# Mutational analysis of a nanobody designed against a killifish CARD domain

Target sequence, from a CARD domain-containing protein of Fundulus heteroclitus: ITRVSADEQLREHRTKIIDGISEPVLKSLLDKLLEIEVLSDAEREEIEKEKTRGDKARVLVDMVRRKGNDASSDMIHLLTELDPFFSEHLGLM

Starting binder, a 114-residue nanobody (VHH): QVQLVETGGGLVQPGGSLRLSCTASGFTLSSHLMTWYRQAPGKQRELVAVIYSRGGHTNYTDSVRGRFTISRDNTKNMVYLQMNSLKPEDTAVYYCNVKFQNSWGQGTQVTVSS

This is the structural model for those sequences.
């Protein structure tokens, strides 16, 4: 049973992800999203132009969310691999 | 409603092979992230393999890397797990999953025993 789409989950948890994601997890997440082709090189560069971890995370979450449910599902899965305690806290499982 | 049905399990000797299948009802599997999990008695369910939404990219847990292959056939609306060189420690109920479902189906039992 699927109750909430992945892009809607990113919207619902947006602030918590932005505030809570650590710098090392963010860097690893960006690398993996590039590897699986959810992000392009240009999009990675746009995110990296932001000055703070929080602003980078904000651009990332919004960029992936706007790409739709499949991209958002990939991101959520990768986040659960990289930081399972954070993901469990958010209820992303 | 979305339901996923796993088939293809069975009893096999160590070193043998099985191919598991995952079929969705009421739902098209193409382009979605799909996963296989397994659960042995008394243990937590663990991720086995993932196929991502794009480019055919996959990943595996270390204990199955090189032995198991996840694949997708969009023409048949199916996801597969080819399991080669099976070991007794692979004995478990295997589940496929899409997105973040709150419920799990019955799964398919894989038993590797001499």
């Amino acid at each position: 049973i699927t109750r909430v789409s992945a892009d809607e989950q990113l919207r619902e948890h947006r602030t918590k992800i932005i505030d809570g994601i650590s710098e090392p997890v963010l860097k690893s997440l960006l690398d993996k999203l590039l590897e699986i082709e959810v992000l392009s090189d240009a999009e990675r560069e746009e995110i990296e132009k932001e000055k703070t971890r929080g602003d980078k995370a904000r651009v990332l979450v919004d960029m992936v969310r706007r790409k739709g449910n499949d991209a958002s599902s990939d991101m959520i899965h990768l986040l659960t691999e990289l930081d399972p305690f954070f993901s469990e806290h958010l209820g992303l499982m | 409603q979305v339901q996923l049905v796993e088939t293809g399990g069975g009893l096999v000797q160590p070193g043998g092979s099985l191919r598991l299948s995952c079929t969705a009802s009421g739902f098209t599997l193409s382009s979605h992230l799909m996963t296989w999990y397994r659960q042995a008695p008394g243990k937590q369910r663990e991720l086995v393999a993932v196929i991502y939404s794009r480019g055919g990219h996959t990943n595996y847990t270390d204990s199955v890397r090189g032995r198991f292959t996840i694949s997708r056939d969009n023409t048949k609306n199916m996801v597969y797990l080819q399991m080669n060189s099976l070991k007794p420690e692979d004995t478990a109920v295997y589940y496929c999953n899409v997105k973040f479902q709150n419920s799990w189906g019955q799964g398919t039992q894989v038993t590797v025993s001499s």

The site lay mostly on helices of the target, where Ile36, His77 and Leu78 offered a packing surface beside the acidic Asp70, Asp74 and the loop residue Glu37. The starting binder covered this patch with CDR1, CDR2 and framework residue Leu47, while CDR3 reached the target's Gln9 and Ile76. Residues are numbered sequentially along each chain, without an antibody numbering scheme.

All structures and effects came from computing and comparing modelled interfaces, and none was measured. Each variant was built from and compared with the baseline, the best design up to that point.

## 1. Binder positions 57 and 100

Valine in place of His57 (CDR2), with lysine in place of Phe100 (CDR3), was predicted to destabilize the complex severely. No reliable pose emerged. His57 had packed against the target's Ile36 and Glu37 and hydrogen-bonded to the latter, which a valine side chain cannot do. Phe100 had rested on the target's Gln9 and Ile76. Either loss could have contributed.

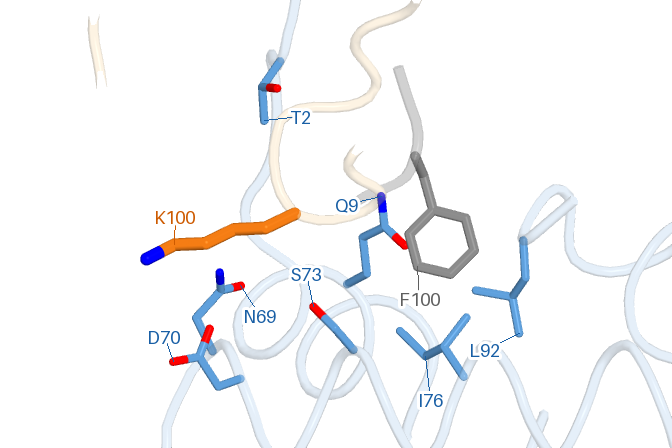
Lysine (orange) in place of Phe100 (gray), overlaid on the baseline pose near target residues (blue) including Gln9 and Ile76. Throughout, dashed lines are the polar contacts of just the one model drawn; the text counts only contacts that most of the models share.

## 2. Binder positions 32, 99 and 101

Tyrosine in place of His32 (CDR1), proline in place of Lys99 and leucine in place of Gln101 (both CDR3) were together predicted to be strongly deleterious. The binder could not be placed with confidence. Only His32 had made a substantial contact, a hydrogen bond to the target's Asp70, so the bulkier tyrosine was a plausible but unproven cause.

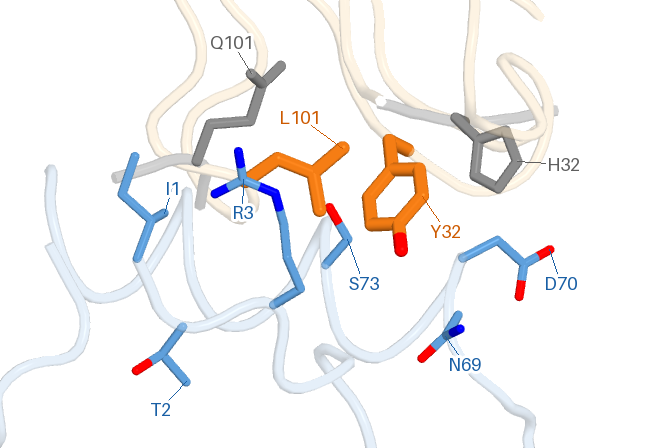
Tyrosine in place of His32 and leucine in place of Gln101, with the target's Arg3, Asp70 and Ser73.

## 3. Binder positions 33, 100 and 103

A variant with tyrosine in place of both Leu33 (CDR1) and Phe100, plus tryptophan in place of Ser103 (CDR3), was predicted to weaken binding greatly. Its pose was uncertain. Leu33 had packed against the target's Asp74 and His77, where a ring may not fit. Phe100 had contacted Gln9 and Ile76 of the target, while Ser103 had no consistent partner.

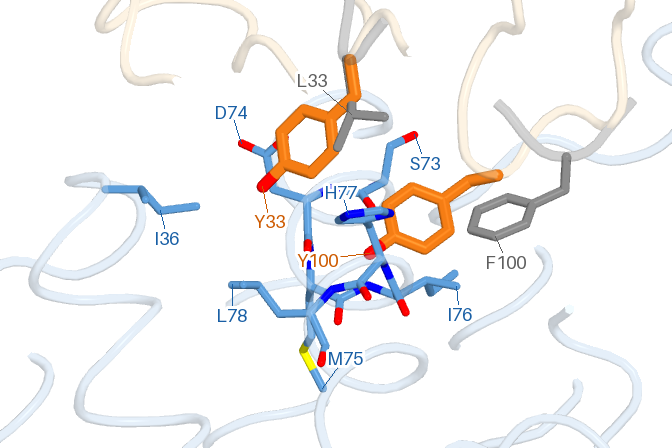
Tyrosines in place of Leu33 and Phe100, overlaid on the baseline pose beside the target's Asp74, Ile76 and His77.

## 4. Binder position 32

Lysine in place of His32 was predicted to stabilize the complex. The hydrogen bond to the target's Asp70 became a salt bridge, and the binder's Arg54 gained packing against the target's Glu37. Lysine is flexible and, unlike histidine, reliably positive at neutral pH, which probably suited the aspartate. This variant became the baseline.

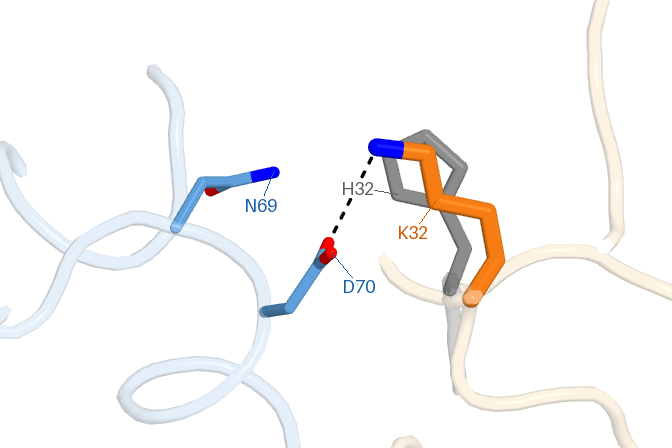
Lysine in place of His32, with the target's Asn69 and Asp70.

## 5. Binder positions 33, 53 and 102

Glutamine in place of Leu33, lysine in place of Ser53 (CDR2) and arginine in place of Asn102 (CDR3) were predicted to destabilize the complex sharply, leaving no dependable pose. Leu33 had packed on the target's Ser73, Asp74 and His77, and Asn102 on its Arg3. Ser53 had sat against the target's Asp70 and hydrogen-bonded to Asp74 through both backbone and side chain. Despite its complementary charge, lysine may have been too long there, though the other mutations could also have been responsible.

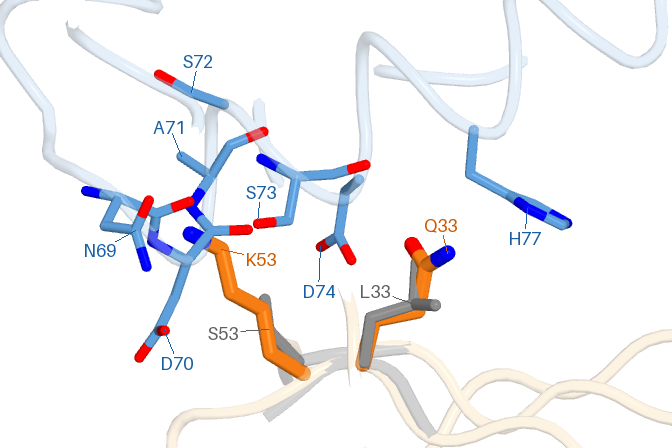
Glutamine in place of Leu33 and lysine in place of Ser53, overlaid on the baseline pose near the target's Asp70, Asp74 and His77.

## 6. Binder position 57

Phenylalanine in place of His57 was predicted to weaken binding. The new ring still packed against the target's Ile36 and Glu37, but the hydrogen bond to Glu37 disappeared. This single mutation suggested that histidine's polar nitrogen mattered beyond the packing its ring supplied.

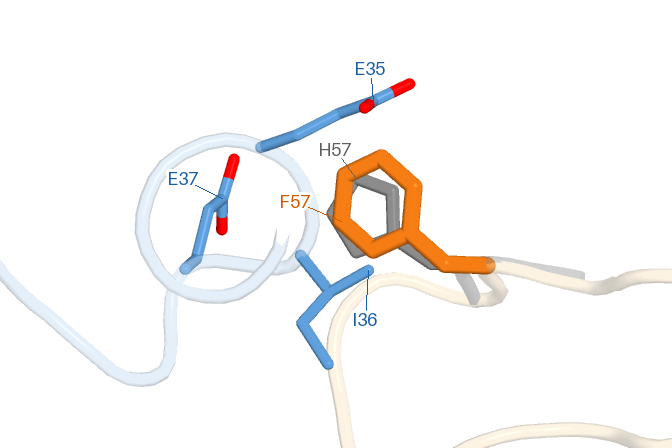
Phenylalanine in place of His57, with the target's Glu35, Ile36 and Glu37.

## 7. Binder positions 52 and 54

Histidine in place of both Tyr52 and Arg54 (CDR2) was predicted to be highly deleterious. Modelling gave no trustworthy pose. Tyr52 had spanned the target's Ile36, Asp74, His77 and Leu78, a surface that a smaller, more polar ring would probably cover poorly. Arg54 had packed on the target's Glu37, and any relief from moving its charge away from the target's Lys67 did not compensate.

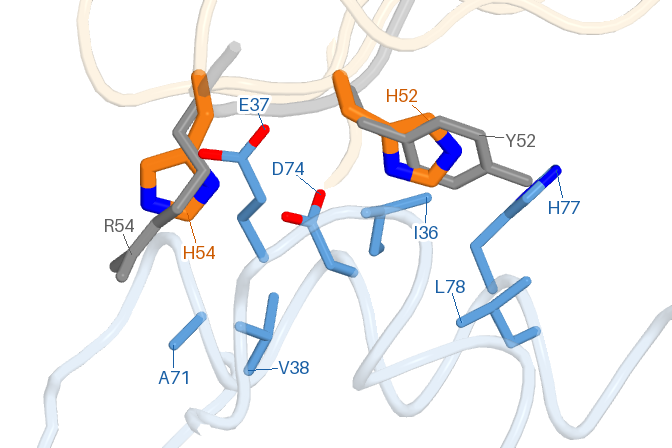
Histidines in place of Tyr52 and Arg54, overlaid on the baseline pose with the target's Ile36, Glu37, His77 and Leu78.

## 8. Binder positions 31 and 102

Glycine in place of Ser31 (CDR1), with glutamate in place of Asn102, was predicted to strengthen binding. The contacts did not explain the gain: position 31 lost a hydrogen bond to the target's Asp70, and position 102 went from packing on the target's Arg3 to grazing Thr2 and Arg3. Longer-range attraction between glutamate and arginine was one possibility. Both mutations were carried forward.

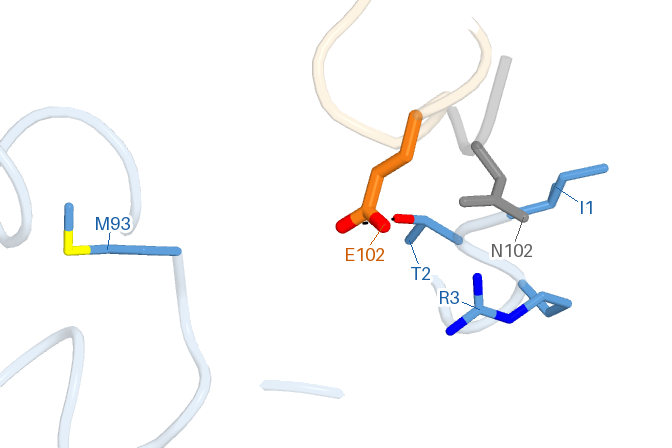
Glutamate in place of Asn102, with the target's Thr2 and Arg3.

## 9. Binder positions 35 and 52

With tryptophan in place of both Thr35 (CDR1) and Tyr52, the complex was predicted to be much less stable, and no pose was well supported. Thr35 had only brushed the target's His77. Tyr52, besides its broad packing, had hydrogen-bonded to the target's Glu81 in this baseline. The large indole rings may have overcrowded the surface around His77.

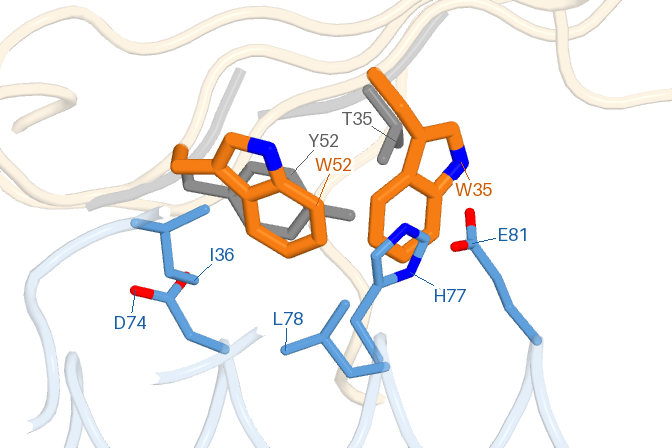
Tryptophans in place of Thr35 and Tyr52, with the target's Ile36, His77, Leu78 and Glu81.

## 10. Binder positions 31 and 99

Asparagine in place of Gly31 and proline in place of Lys99 were jointly predicted to be neutral. Position 31 still only grazed the target's Asp70, and position 99 lost a marginal contact with the target's His77. Proline was evidently tolerated here, making it a less likely culprit in variant 2. The baseline was unchanged.

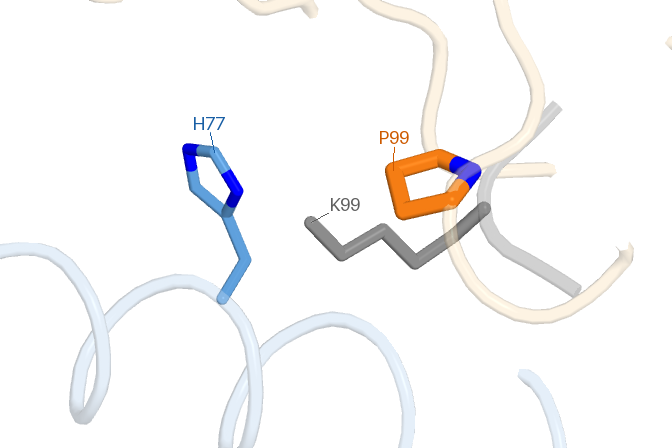
Proline in place of Lys99, with the target's His77.

## 11. Binder positions 31 and 102

Arginine in place of Gly31, combined with tyrosine in place of Glu102, was predicted to be deleterious. Arg31 formed no salt bridge with the target's Asp70, and Tyr102 merely skimmed the target's Arg3. Such faint contacts explained little, although losing a negative charge near Arg3 would fit the result.

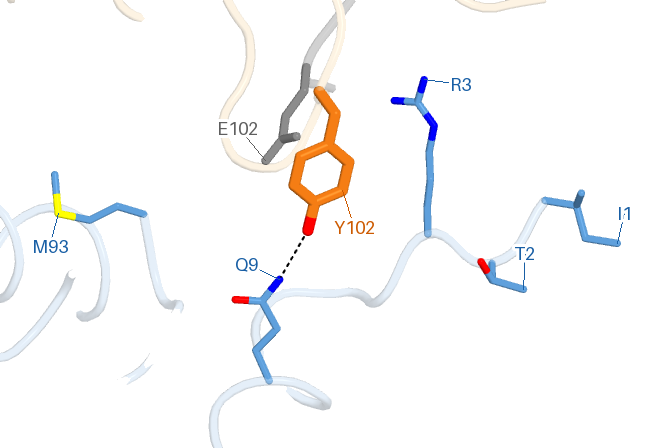
Tyrosine in place of Glu102, with the target's Thr2, Arg3 and Gln9.

## 12. Binder positions 29, 99 and 100

Valine in place of Leu29 (CDR1), proline in place of Lys99 and histidine in place of Phe100 were predicted to be beneficial as a set. Phe100 had by then kept only a faint contact with the target's Thr2. His100 packed on the target's Arg3, Ser5 and Ala6, hydrogen-bonding to Gln9 and the Ala6 backbone. Pro99 settled against the target's Ser73, while position 29 stayed out of contact. A stiffer, more polar CDR3 may have suited this edge of the site, but no mutation was isolated. All three entered the baseline.

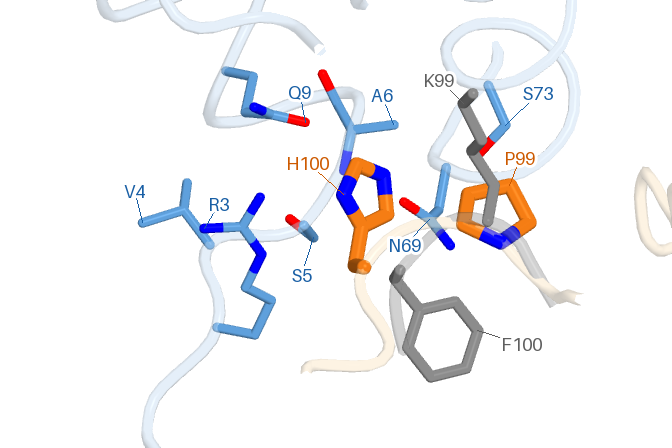
Proline in place of Lys99 and histidine in place of Phe100, with the target's Arg3, Ala6, Gln9 and Ser73.

## 13. Binder positions 31 and 100

Asparagine in place of Gly31, with phenylalanine in place of His100, was predicted to leave binding essentially unchanged. Position 31 remained peripheral. The hydrogen bonds of His100 vanished, as did Pro99's packing on the target's Ser73, but the backbones of the binder's Pro99 and Gln101 now hydrogen-bonded to the target's Arg3. CDR3 seemed to have traded one set of contacts for another. Neither mutation was retained.

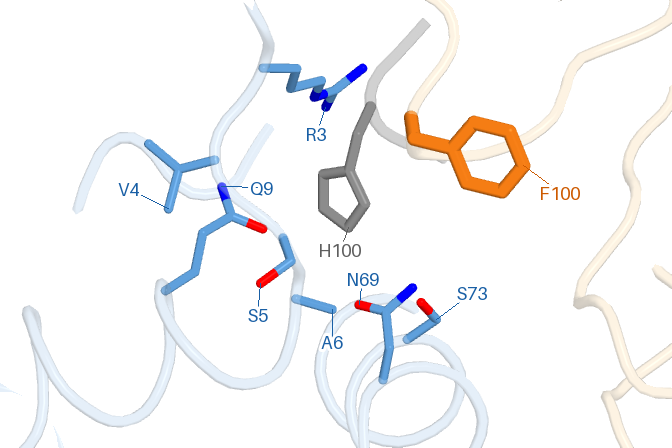
Phenylalanine in place of His100, with the target's Arg3, Ala6, Gln9 and Asn69.

## 14. Binder position 50

Isoleucine in place of Val50 (CDR2) was predicted to destabilize the complex. Both side chains packed against the target's His77, so the contacts offered no explanation. The extra carbon may have crowded an already snug fit.

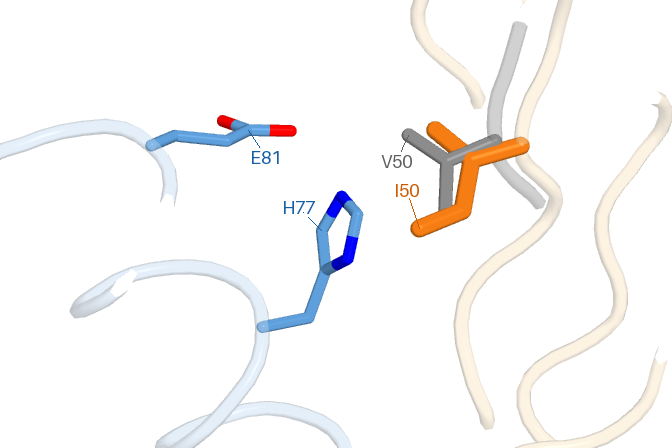
Isoleucine in place of Val50, with the target's His77 and Glu81.

## 15. Binder positions 31, 52 and 53

Threonine in place of Gly31, glutamine in place of Tyr52 and glycine in place of Ser53 were predicted to weaken binding. The binder adopted a different pose, in which Gln52 hydrogen-bonded to the backbone of the target's Glu81 and neither Thr31 nor Gly53 made steady contact. Losing the tyrosine's packing and the serine's bonds to the target's Asp74 probably removed the anchor for the original orientation.

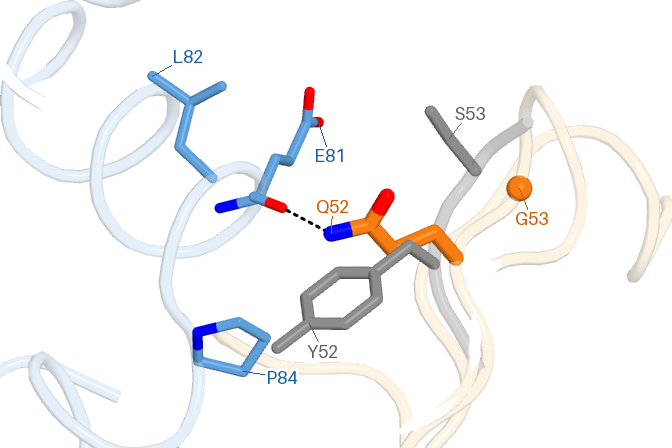
Glutamine in place of Tyr52 and glycine in place of Ser53, with the baseline binder overlaid on the variant's pose near the target's Glu81, Leu82 and Pro84.

## 16. Binder positions 52 and 99

Alanine in place of Tyr52, with asparagine in place of Pro99, was predicted to be severely deleterious. No convincing pose was found. A methyl group could not cover the target's Ile36, Asp74, His77 and Leu78 as tyrosine had. That was probably the larger loss, though Pro99's packing on the target's Ser73 was also at stake.

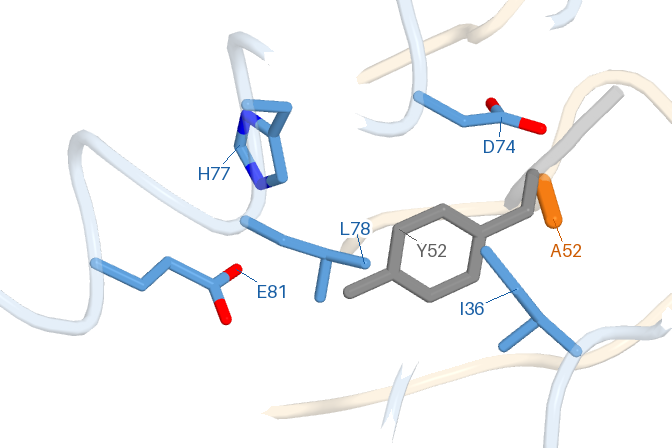
Alanine in place of Tyr52, overlaid on the baseline pose with the target's Ile36, Asp74, His77 and Leu78.

## 17. Binder positions 100 and 102

Phenylalanine in place of His100 and aspartate in place of Glu102 were predicted to have no appreciable effect on binding. Phe100 found no steady partner, Asp102 slipped from the target's Arg3 to graze Ile1 and Thr2, and Pro99 left the target's Ser73. That so much contact was lost at no evident cost suggested that these CDR3 interactions contributed little. The baseline was kept.

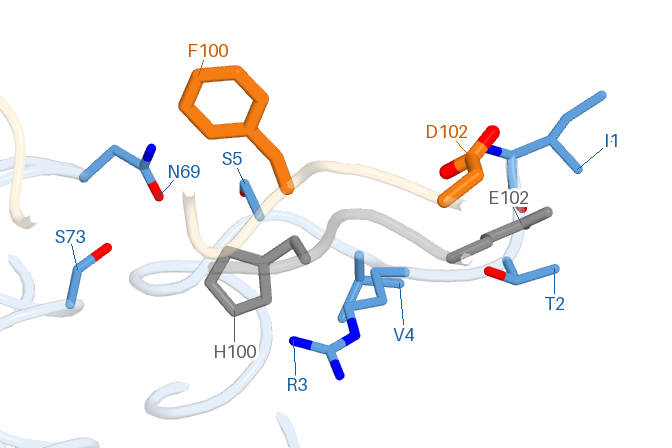
Phenylalanine in place of His100 and aspartate in place of Glu102, with the target's Ile1, Thr2, Arg3 and Ser73.

## The best design and what the predictions favored

Variant 12 was the best overall, with a confidently modelled interface and far stronger predicted binding than the starting design. It differed from the start at Val29, Gly31, Lys32, Pro99, His100 and Glu102.

Final binder sequence: QVQLVETGGGLVQPGGSLRLSCTASGFTVSGKLMTWYRQAPGKQRELVAVIYSRGGHTNYTDSVRGRFTISRDNTKNMVYLQMNSLKPEDTAVYYCNVPHQESWGQGTQVTVSS

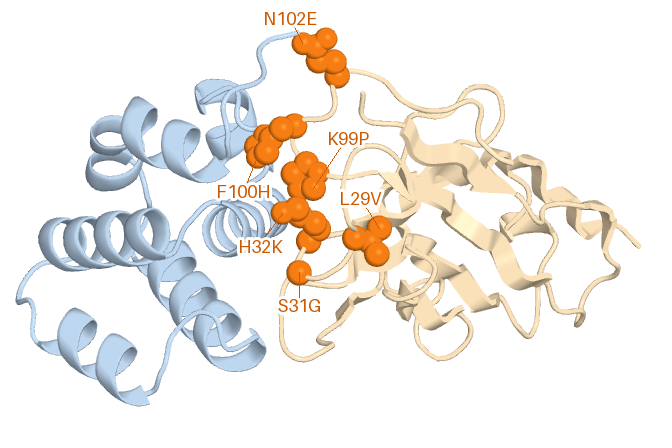
The final complex, with the target pale blue, the binder pale orange and side chains that differ from the start as orange spheres.

The predictions favored a core built on CDR2 and CDR1. The binder's Tyr52 covered the target's Ile36, Asp74, His77 and Leu78, with aliphatic Leu33, Leu47 and Val50 gathered around His77. Every variant replacing Tyr52, Leu33 or Ser53 fared worse, although each also carried other mutations.

The target's acidic residues were best matched by specific partners on the binder: positive Lys32 for Asp70, a small hydroxyl at position 53 for Asp74, and the hydrogen-bonding ring of His57 for Glu37. Single mutations directly supported the choices at positions 32, 50 and 57.

The periphery was more permissive, accepting glycine or asparagine at binder position 31, lysine or proline at 99, and histidine or phenylalanine at 100. An acidic residue at 102, near the target's Arg3, was tentatively preferred. The predictions argued against adding bulk around the target's His77, replacing the binder's Tyr52, or giving up polar contacts with the target's Glu37 and Asp74.